# Tuning a helical minibinder against an SRPBCC protein

A proline sits in a loop of this target, its nonpolar ring flanked by a serine and a glycine, with an asparagine close by. The surrounding site adds a methionine, a tyrosine, a lysine and several glutamates. The target is an SRPBCC domain-containing protein from Chitinophagaceae, and the sequence used may be just one domain of it.

Target: MDTLKFSIHIDAPRARVWESLWSDAGYRYWTAAFMEGSYAETDWQEGGPIRFLSPGGNGMYSTIETLTPNERMVFLHHGEVKGGIAQPPAPWAGARERYSLHDEGGGTRVQAELDANEELAGYFNSTFPKAMERLRDYAEGAVVAG

Starting binder: SFLNLTPEEREALREQLQEFSEAAAALIEEIENFGDDEESREKLLVAESDFFFALMRLIMLIMYLIRKHRQ

Predicted structure:
């Protein structure tokens, strides 16, 4: 399992970028690069559960390991959700997904790190940058989706 | 080769192939029934998601089996 790294500069304050990442509307917009209709179900509490879902209730379930507003989010992944039903822990349980926000030249540098198995690295390397471009568009005020 | 799979590996492959086949058939149906209404759009998105996850699980299983058996 390898850690993939992605980075983008966004011309907006960290608070706006944070909201764009994790609000319901923002999250749906930038993650549509992976799959139209993607969403998250959570109370947004550090140590609490989160489910990353798509239409039909497919996705994965995780724990919010770190939540420091406007600075850092870390998800600890556990397993798949299939038709709304959490499956037993996956072989990739323990994989982490990390986001860090830093002030940069009046805007924000977003750094994302994803533990991924080698079979999916090509997909993430081709798709995650597109998702980050959508995040930039949303955060800079170009698009607001419902 | 699939000839070298254990009984458990063959059953896992059969089950994943079945899930993929059903998801593909459902997606074909929703593509054929697609219209300009919100209901058909929602059904297509669900079928697309089911298909994508079934495909990913099948690919991961096949790649695992190829590595383990090298044939």
């Amino acid at each position: 399992m390898d850690t993939l790294k992605f980075s983008i500069h966004i011309d907006a304050p960290r608070a706006r970028v944070w909201e764009s990442l994790w609000s319901d509307a923002g999250y749906r917009y930038w993650t549509a690069a992976f799959m139209e209709g993607s969403y998250a179900e959570t109370d947004w509490q550090e140590g609490g559960p989160i489910r990353f879902l798509s239409p039909g209730g497919n996705g994965m379930y995780s724990t919010i390991e770190t939540l420091t507003p406007n600075e850092r989010m870390v998800f600890l992944h556990h397993g798949e959700v299939k038709g709304g039903i959490a499956q037993p822990p996956a072989p990739w349980a323990g994989a982490r997904e990390r986001y860090s926000l830093h002030d940069e030249g009046g805007g924000t540098r977003v750094q994302a790190e994803l533990d991924a198995n080698e079979e999916l690295a090509g997909y993430f390397n081709s798709t995650f940058p597109k998702a980050m471009e959508r995040l930039r568009d949303y955060a800079e005020g170009a698009v607001v989706a419902g | 080769s699939f000839l070298n799979l254990t009984p458990e590996e063959r059953e896992a492959l059969r089950e994943q192939l079945q899930e993929f086949s059903e998801a593909a058939a459902a997606l074909i149906e929703e593509i054929e029934n697609f219209g300009d209404d919100e209901e058909s759009r929602e059904k297509l998105l669900v079928a697309e998601s089911d298909f994508f996850f079934a495909l990913m699980r099948l690919i991961m299983l096949i790649m695992y089996l190829i590595r383990k058996h090298r044939q």

The 71-residue minibinder met this site mainly through its second helix. All structures and binding effects here are a model's predictions, presumably reasonable but never measured.

At each step, a script made swaps in the reference, meaning the best design so far. Swapped residues always belong to the binder, and the partners they touch belong to the target.

## 1. Ser49Asn and Asp50Ile

In helix 2, Ser49 hydrogen-bonded to the target's Ser54, Asn58 and Pro55 backbone, while Asp50 also bonded to Asn58.

Computed binding fell sharply, and the model could not place the binder reliably. Asparagine may have been too large for the serine's niche, and isoleucine's side chain cannot hydrogen-bond.

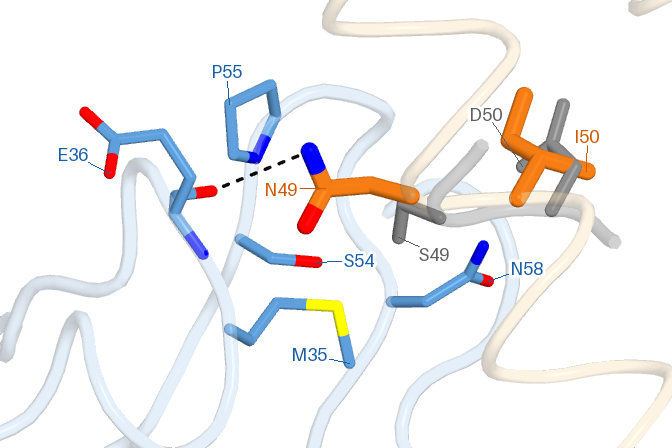
Ser49Asn and Asp50Ile near Ser54, Pro55 and Asn58, with old side chains gray, new ones orange and target residues blue. These views use one predicted model apiece and draw its polar contacts as dashes; the text follows the consensus of the predictions, so the two can differ.

## 2. Asp36Gly and Glu48Lys

Neither the binder's loop residue Asp36 nor Glu48 in helix 2 had a steady partner.

The variant was predicted to bind more tightly and became the reference. Lys48 and the binder's existing Arg41 both formed salt bridges with the target's Glu36, though Phe53 lost its packing on Met35. Shedding negative charge probably suited this acidic patch.

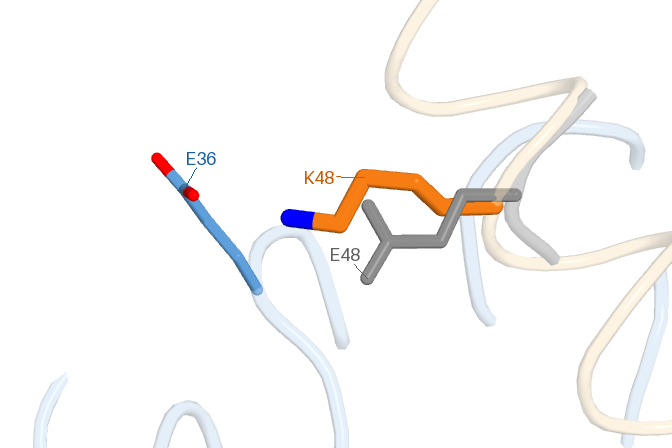
Glu48Lys beside the target's Glu36.

## 3. Lys48Val and Phe52Ala

Lys48 paired with Glu36, and Phe52, a turn further along, lay against Met35 and Tyr123.

This design was inferior by the score. Val48 had no steady partner, Ala52 only grazed Met35, and the binder's Ser49 lost its bond to Ser54. Giving up both a charge pair and a broad nonpolar contact likely explains the drop.

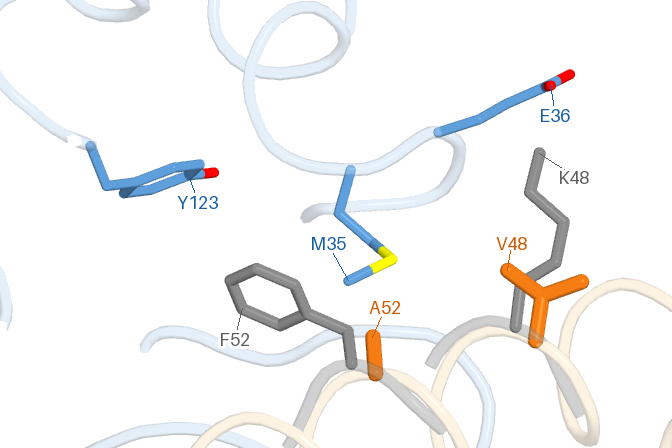
Phe52Ala and Lys48Val with the target's Met35, Glu36 and Tyr123.

## 4. Asp50Asn and Met63Phe

Asp50 hydrogen-bonded to Asn58, and Met63, late in helix 2, rested on Glu119.

Computed binding went up, and both swaps were carried forward. Asn50 and Phe63 kept the same partners, so the contacts do not explain the gain. A neutral amide might suit an acidic site, or the ring might pack better.

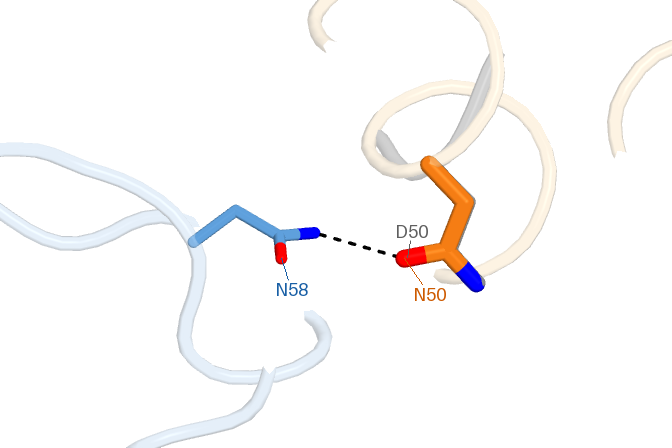
Asp50Asn beside the target's Asn58.

## 5. Phe2Pro and Arg41His

Phe2, at the binder's N-terminus, made no lasting contact, while Arg41, early in helix 2, formed a salt bridge with Glu36.

The pair was predicted to be tolerated, scoring about the same, and the reference stayed. Pro2 had no partner either, and His41 merely brushed Glu36. That salt bridge therefore seemed dispensable, perhaps because Lys48 was nearby.

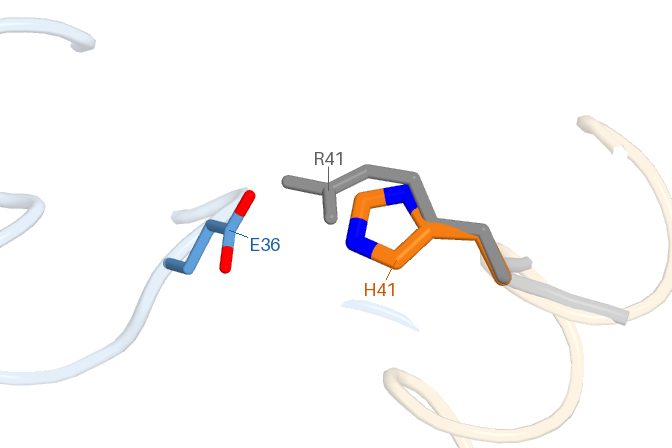
Arg41His near the target's Glu36.

## 6. Leu45Trp and Phe63Ile

In helix 2, Leu45 nestled against Glu36 and Pro55, and Phe63 against Glu119.

The swaps were predicted to be severely damaging. Trp45 kept its partners and also reached Gly37, Ile63 still met Glu119, and the binder's Arg41 lost its salt bridge. The bulky indole may have crowded the loop, or branched isoleucine may have replaced the ring poorly.

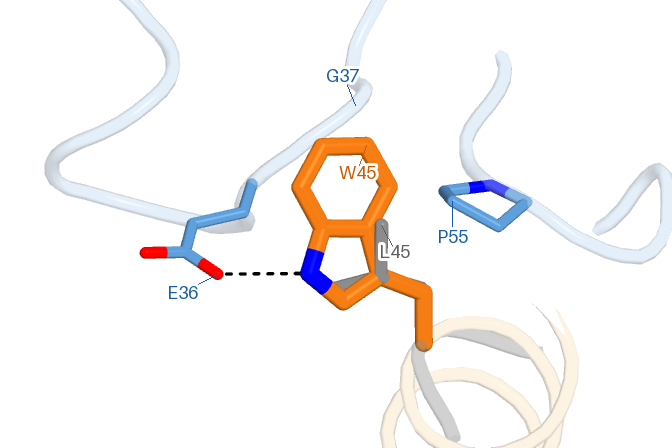
Leu45Trp against the target's Glu36, Gly37 and Pro55.

## 7. Arg41Glu, Leu45Ala and Phe63Met

Arg41 and Leu45 shared Glu36 as a partner, Leu45 also touched Pro55, and Phe63 covered Glu119.

Computed binding went down. Glu41 lost contact, Ala45 reached only Pro55, and Met63 stayed on Glu119. Further away, the binder's Arg57 lost a salt bridge to Glu80. Charge repulsion and thinner packing around Glu36 are plausible causes.

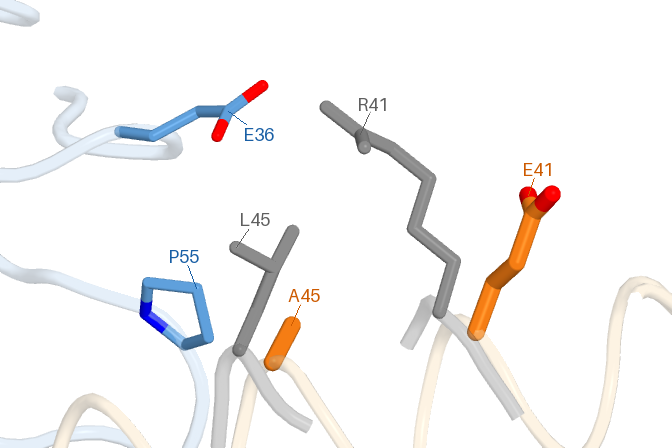
Leu45Ala and Arg41Glu near the target's Glu36 and Pro55.

## 8. Val46Phe and Met60Ile

On helix 2, Val46 sat against Pro55 and Gly56, while Met60 reached Glu119 and Leu120.

The result was predicted to bind more weakly. Phe46 kept only Gly56, and Ile60 just skimmed Asn117, Glu119 and Leu120. The ring probably fitted the proline poorly, and isoleucine lacks methionine's flexible reach.

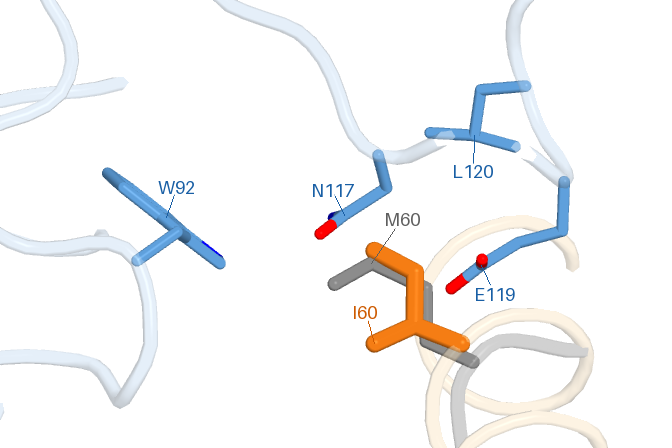
Met60Ile among the target's Trp92, Asn117, Glu119 and Leu120.

## 9. Glu19Gln and Asn50Ile

Glu19, in helix 1, formed a salt bridge with Lys82, and Asn50 hydrogen-bonded to Asn58.

By the score, the variant was inferior. Gln19 and Ile50 each kept only a faint contact with the old partner. Two polar interactions had gone together, and either could account for the loss.

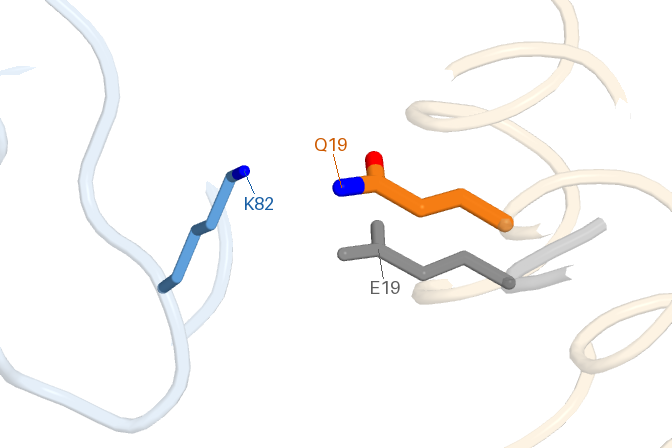
Glu19Gln beside the target's Lys82.

## 10. Val46Ile and Arg57Asn

Val46 touched Pro55 and Gly56. Arg57, in mid-helix, lay along Glu80 and Lys82, pairing with the glutamate despite the lysine's like charge.

Computed binding dropped steeply. Ile46 retained both partners, whereas Asn57 hardly reached either of its own. Losing arginine's length and charge is the likelier cause, though it was not tested alone.

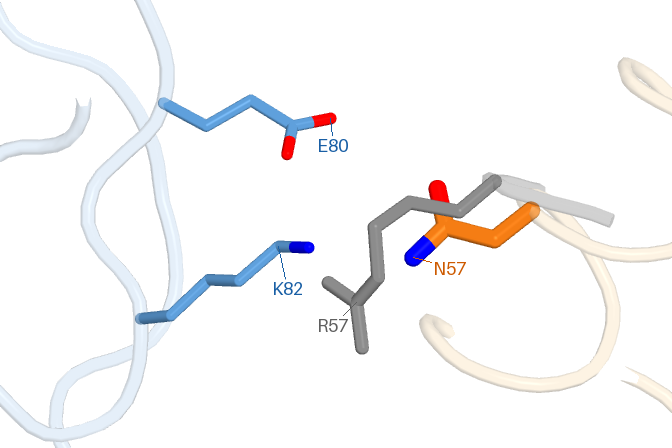
Arg57Asn near the target's Glu80 and Lys82.

## 11. Leu45Ala, Phe53Leu and Arg67Ile

Leu45 leaned on Glu36 and Pro55, Phe53 covered Asn58 and Gly59, and Arg67, near the end of helix 2, paired with Glu118.

The combination was predicted to be highly damaging, with no dependable binding position. Leu45Ala had accompanied a smaller loss in step 7, hinting that the flat ring at 53 or the charge at 67 also mattered.

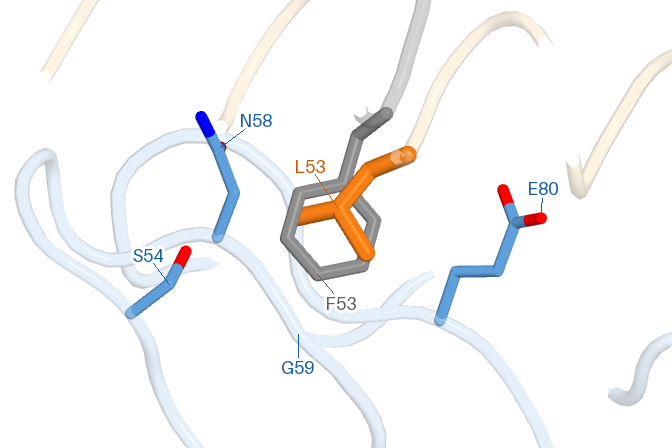
Phe53Leu with the target's Ser54, Asn58, Gly59 and Glu80.

## 12. Ser49Val, Arg57Trp and Arg67His

Ser49 hydrogen-bonded to Ser54, Pro55 and Asn58, while Arg57 and Arg67 paired with Glu80 and Glu118, respectively.

This design was predicted to bind far more weakly. Val49 pressed against Met35 and Pro55, Trp57 lay on Asn58 and Lys82 and hydrogen-bonded to Glu80, and His67 lost contact. Elsewhere in the binder, Phe53 gained Ser54, Arg41 lost its salt bridge and Val46 left Gly56. The new packing apparently could not replace the lost polar interactions.

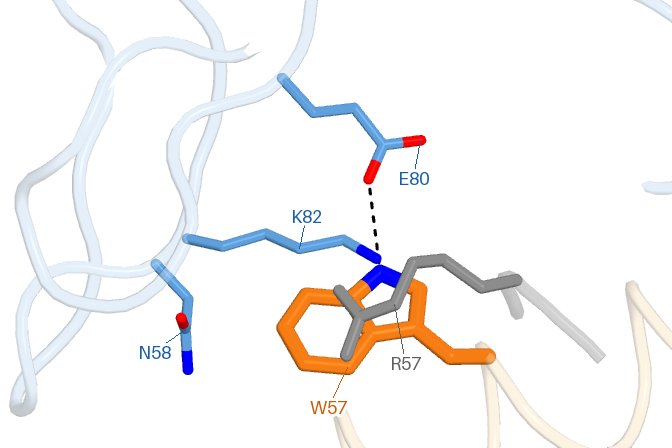
Arg57Trp among the target's Asn58, Glu80 and Lys82.

## 13. Glu19Tyr, Arg41Leu and Arg67Lys

All three original residues made salt bridges: Glu19 with Lys82, Arg41 with Glu36, and Arg67 with Glu118.

Computed binding plunged, and the binder's placement became uncertain. Lysine preserved the charge at 67, and the bridge at 41 had looked dispensable. Suspicion thus leans toward Glu19Tyr, although the three effects may have added up.

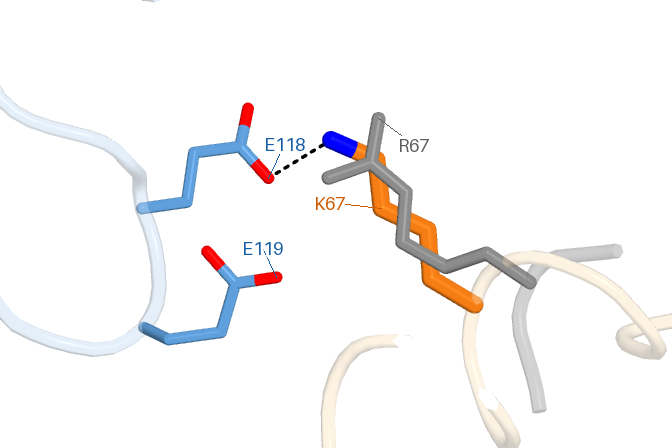
Arg67Lys near the target's Glu118 and Glu119.

## 14. Leu45Ala, Phe52Gly and Phe63Leu

Leu45 contacted Glu36 and Pro55, Phe52 contacted Met35 and Tyr123, and Phe63 contacted Glu119.

Weaker binding was predicted. Ala45 kept only Pro55, while Gly52 and Leu63 scarcely met Met35 and Glu119, respectively. The binder's Met56 and Tyr64 picked up Tyr123 and Glu119, but Arg41, Ser49 and Arg57 each lost an interaction. The smaller side chains probably let the helix shift.

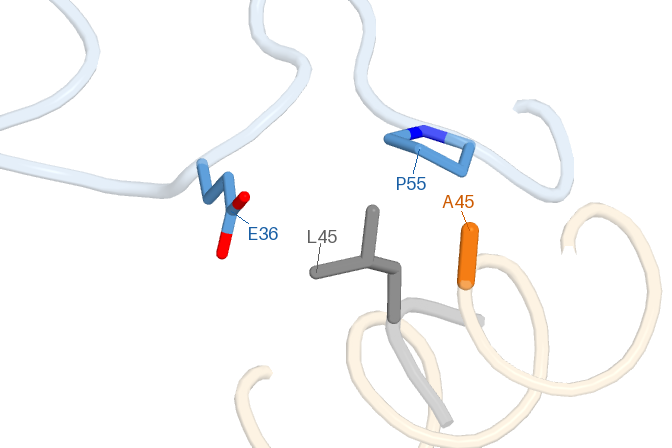
Leu45Ala near the target's Glu36 and Pro55.

## 15. Arg41Phe and Ser49Val

Arg41 paired with Glu36, and Ser49 held the loop through Ser54, Pro55 and Asn58.

The score rated this variant far inferior, and no trustworthy complex emerged. Since histidine had been tolerated at 41, losing the serine hydroxyl is the stronger suspect, as steps 1 and 12 also suggest.

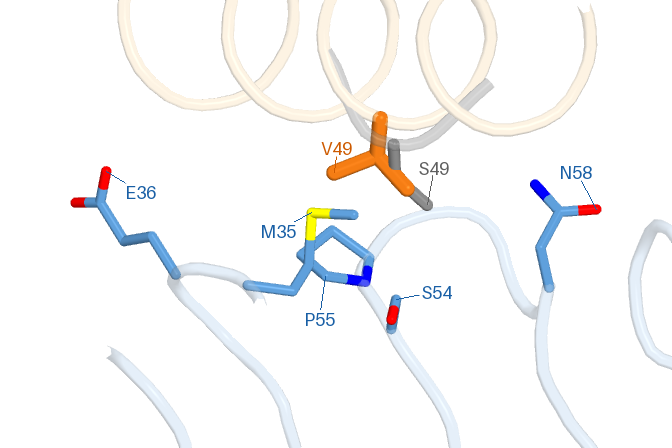
Ser49Val with the target's Met35, Glu36, Ser54, Pro55 and Asn58.

## 16. Leu17Tyr, Gly35Asp and Tyr64Arg

The binder's Leu17 in helix 1, Gly35 in the loop and Tyr64 in helix 2 all lacked steady partners.

Together the swaps were predicted to be advantageous, and this became the reference. Tyr17 and Asp35 still made no lasting contact, and Arg64 only brushed Pro91. The contacts leave the gain unexplained, though effects on the binder's own fold are possible.

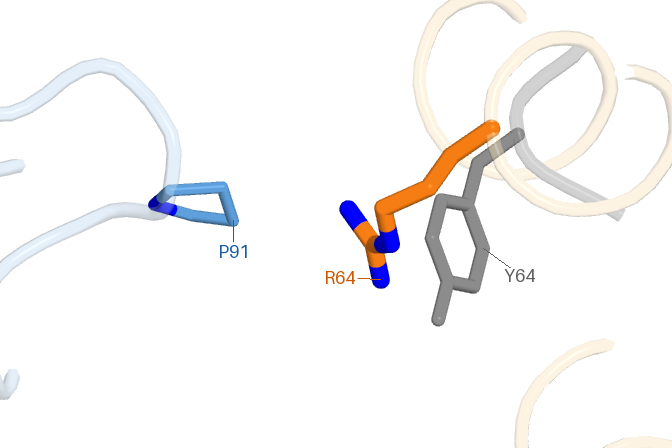
Tyr64Arg near the target's Pro91.

## 17. Phe52Val and Arg67Tyr

Phe52 spanned Met35 and Tyr123, and Arg67 now paired with Glu119.

Computed binding declined. Val52 kept Met35 but lost Tyr123, and Tyr67 only glanced off Glu118. The binder's Ser49 gained packing on Pro55, while its Ile59 left Glu119. Shorter reach at 52 and lost charge at 67 could both have contributed.

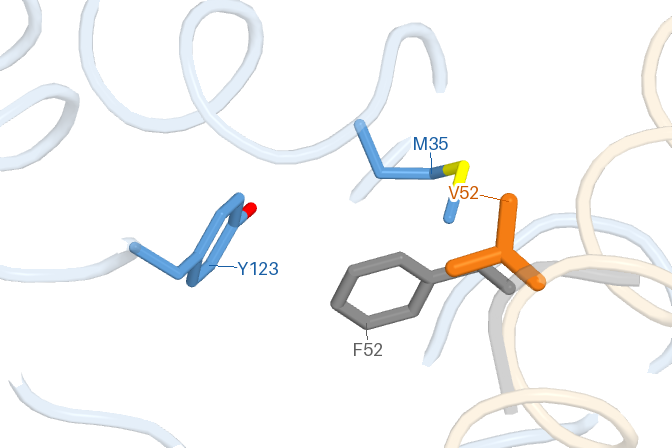
Phe52Val with the target's Met35 and Tyr123.

## What this target wants

The best design came from step 16 and carried Leu17Tyr, Gly35Asp, Asp36Gly, Glu48Lys, Asp50Asn, Met63Phe and Tyr64Arg. It was predicted to bind far more tightly than the start, with a confidently modelled interface.

Final binder: SFLNLTPEEREALREQYQEFSEAAAALIEEIENFDGDEESREKLLVAKSNFFFALMRLIMLIFRLIRKHRQ

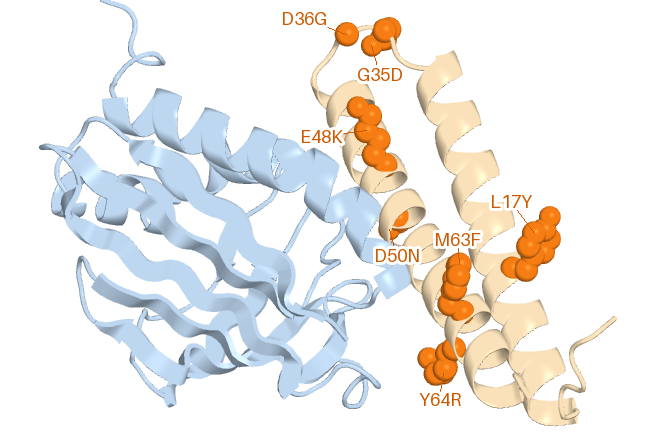
The final complex, with the target pale blue, the binder pale orange and side chains that differ from the start as orange spheres.

Swaps always came in groups, so preferences at single positions are inferences. At the target's proline loop, the predictions favor small, polar Ser49 and a hydrogen-bonding Asn50, with medium-sized Leu45 and Val46 against Pro55. They also favor aromatic rings at 52, for Met35 and Tyr123, and at 53, for Asn58 and Gly59. Further along, the binder's Met56, Ile59, Met60 and Phe63 supply nonpolar packing against the target's Glu119 and Leu120.

Complementary charges complete the picture: Arg57 for Glu80, Arg67 for Glu118 or Glu119, and Glu19 for Lys82. Near the target's Glu36, positive charge appeared welcome, though Arg41 could give way to histidine and Lys48 was not among the final contacts.

The predictions argue against replacing Ser49, shrinking the aromatic rings, adding bulk at 45 or 46, placing acids near Glu36, or removing the charges at 19, 57 and 67.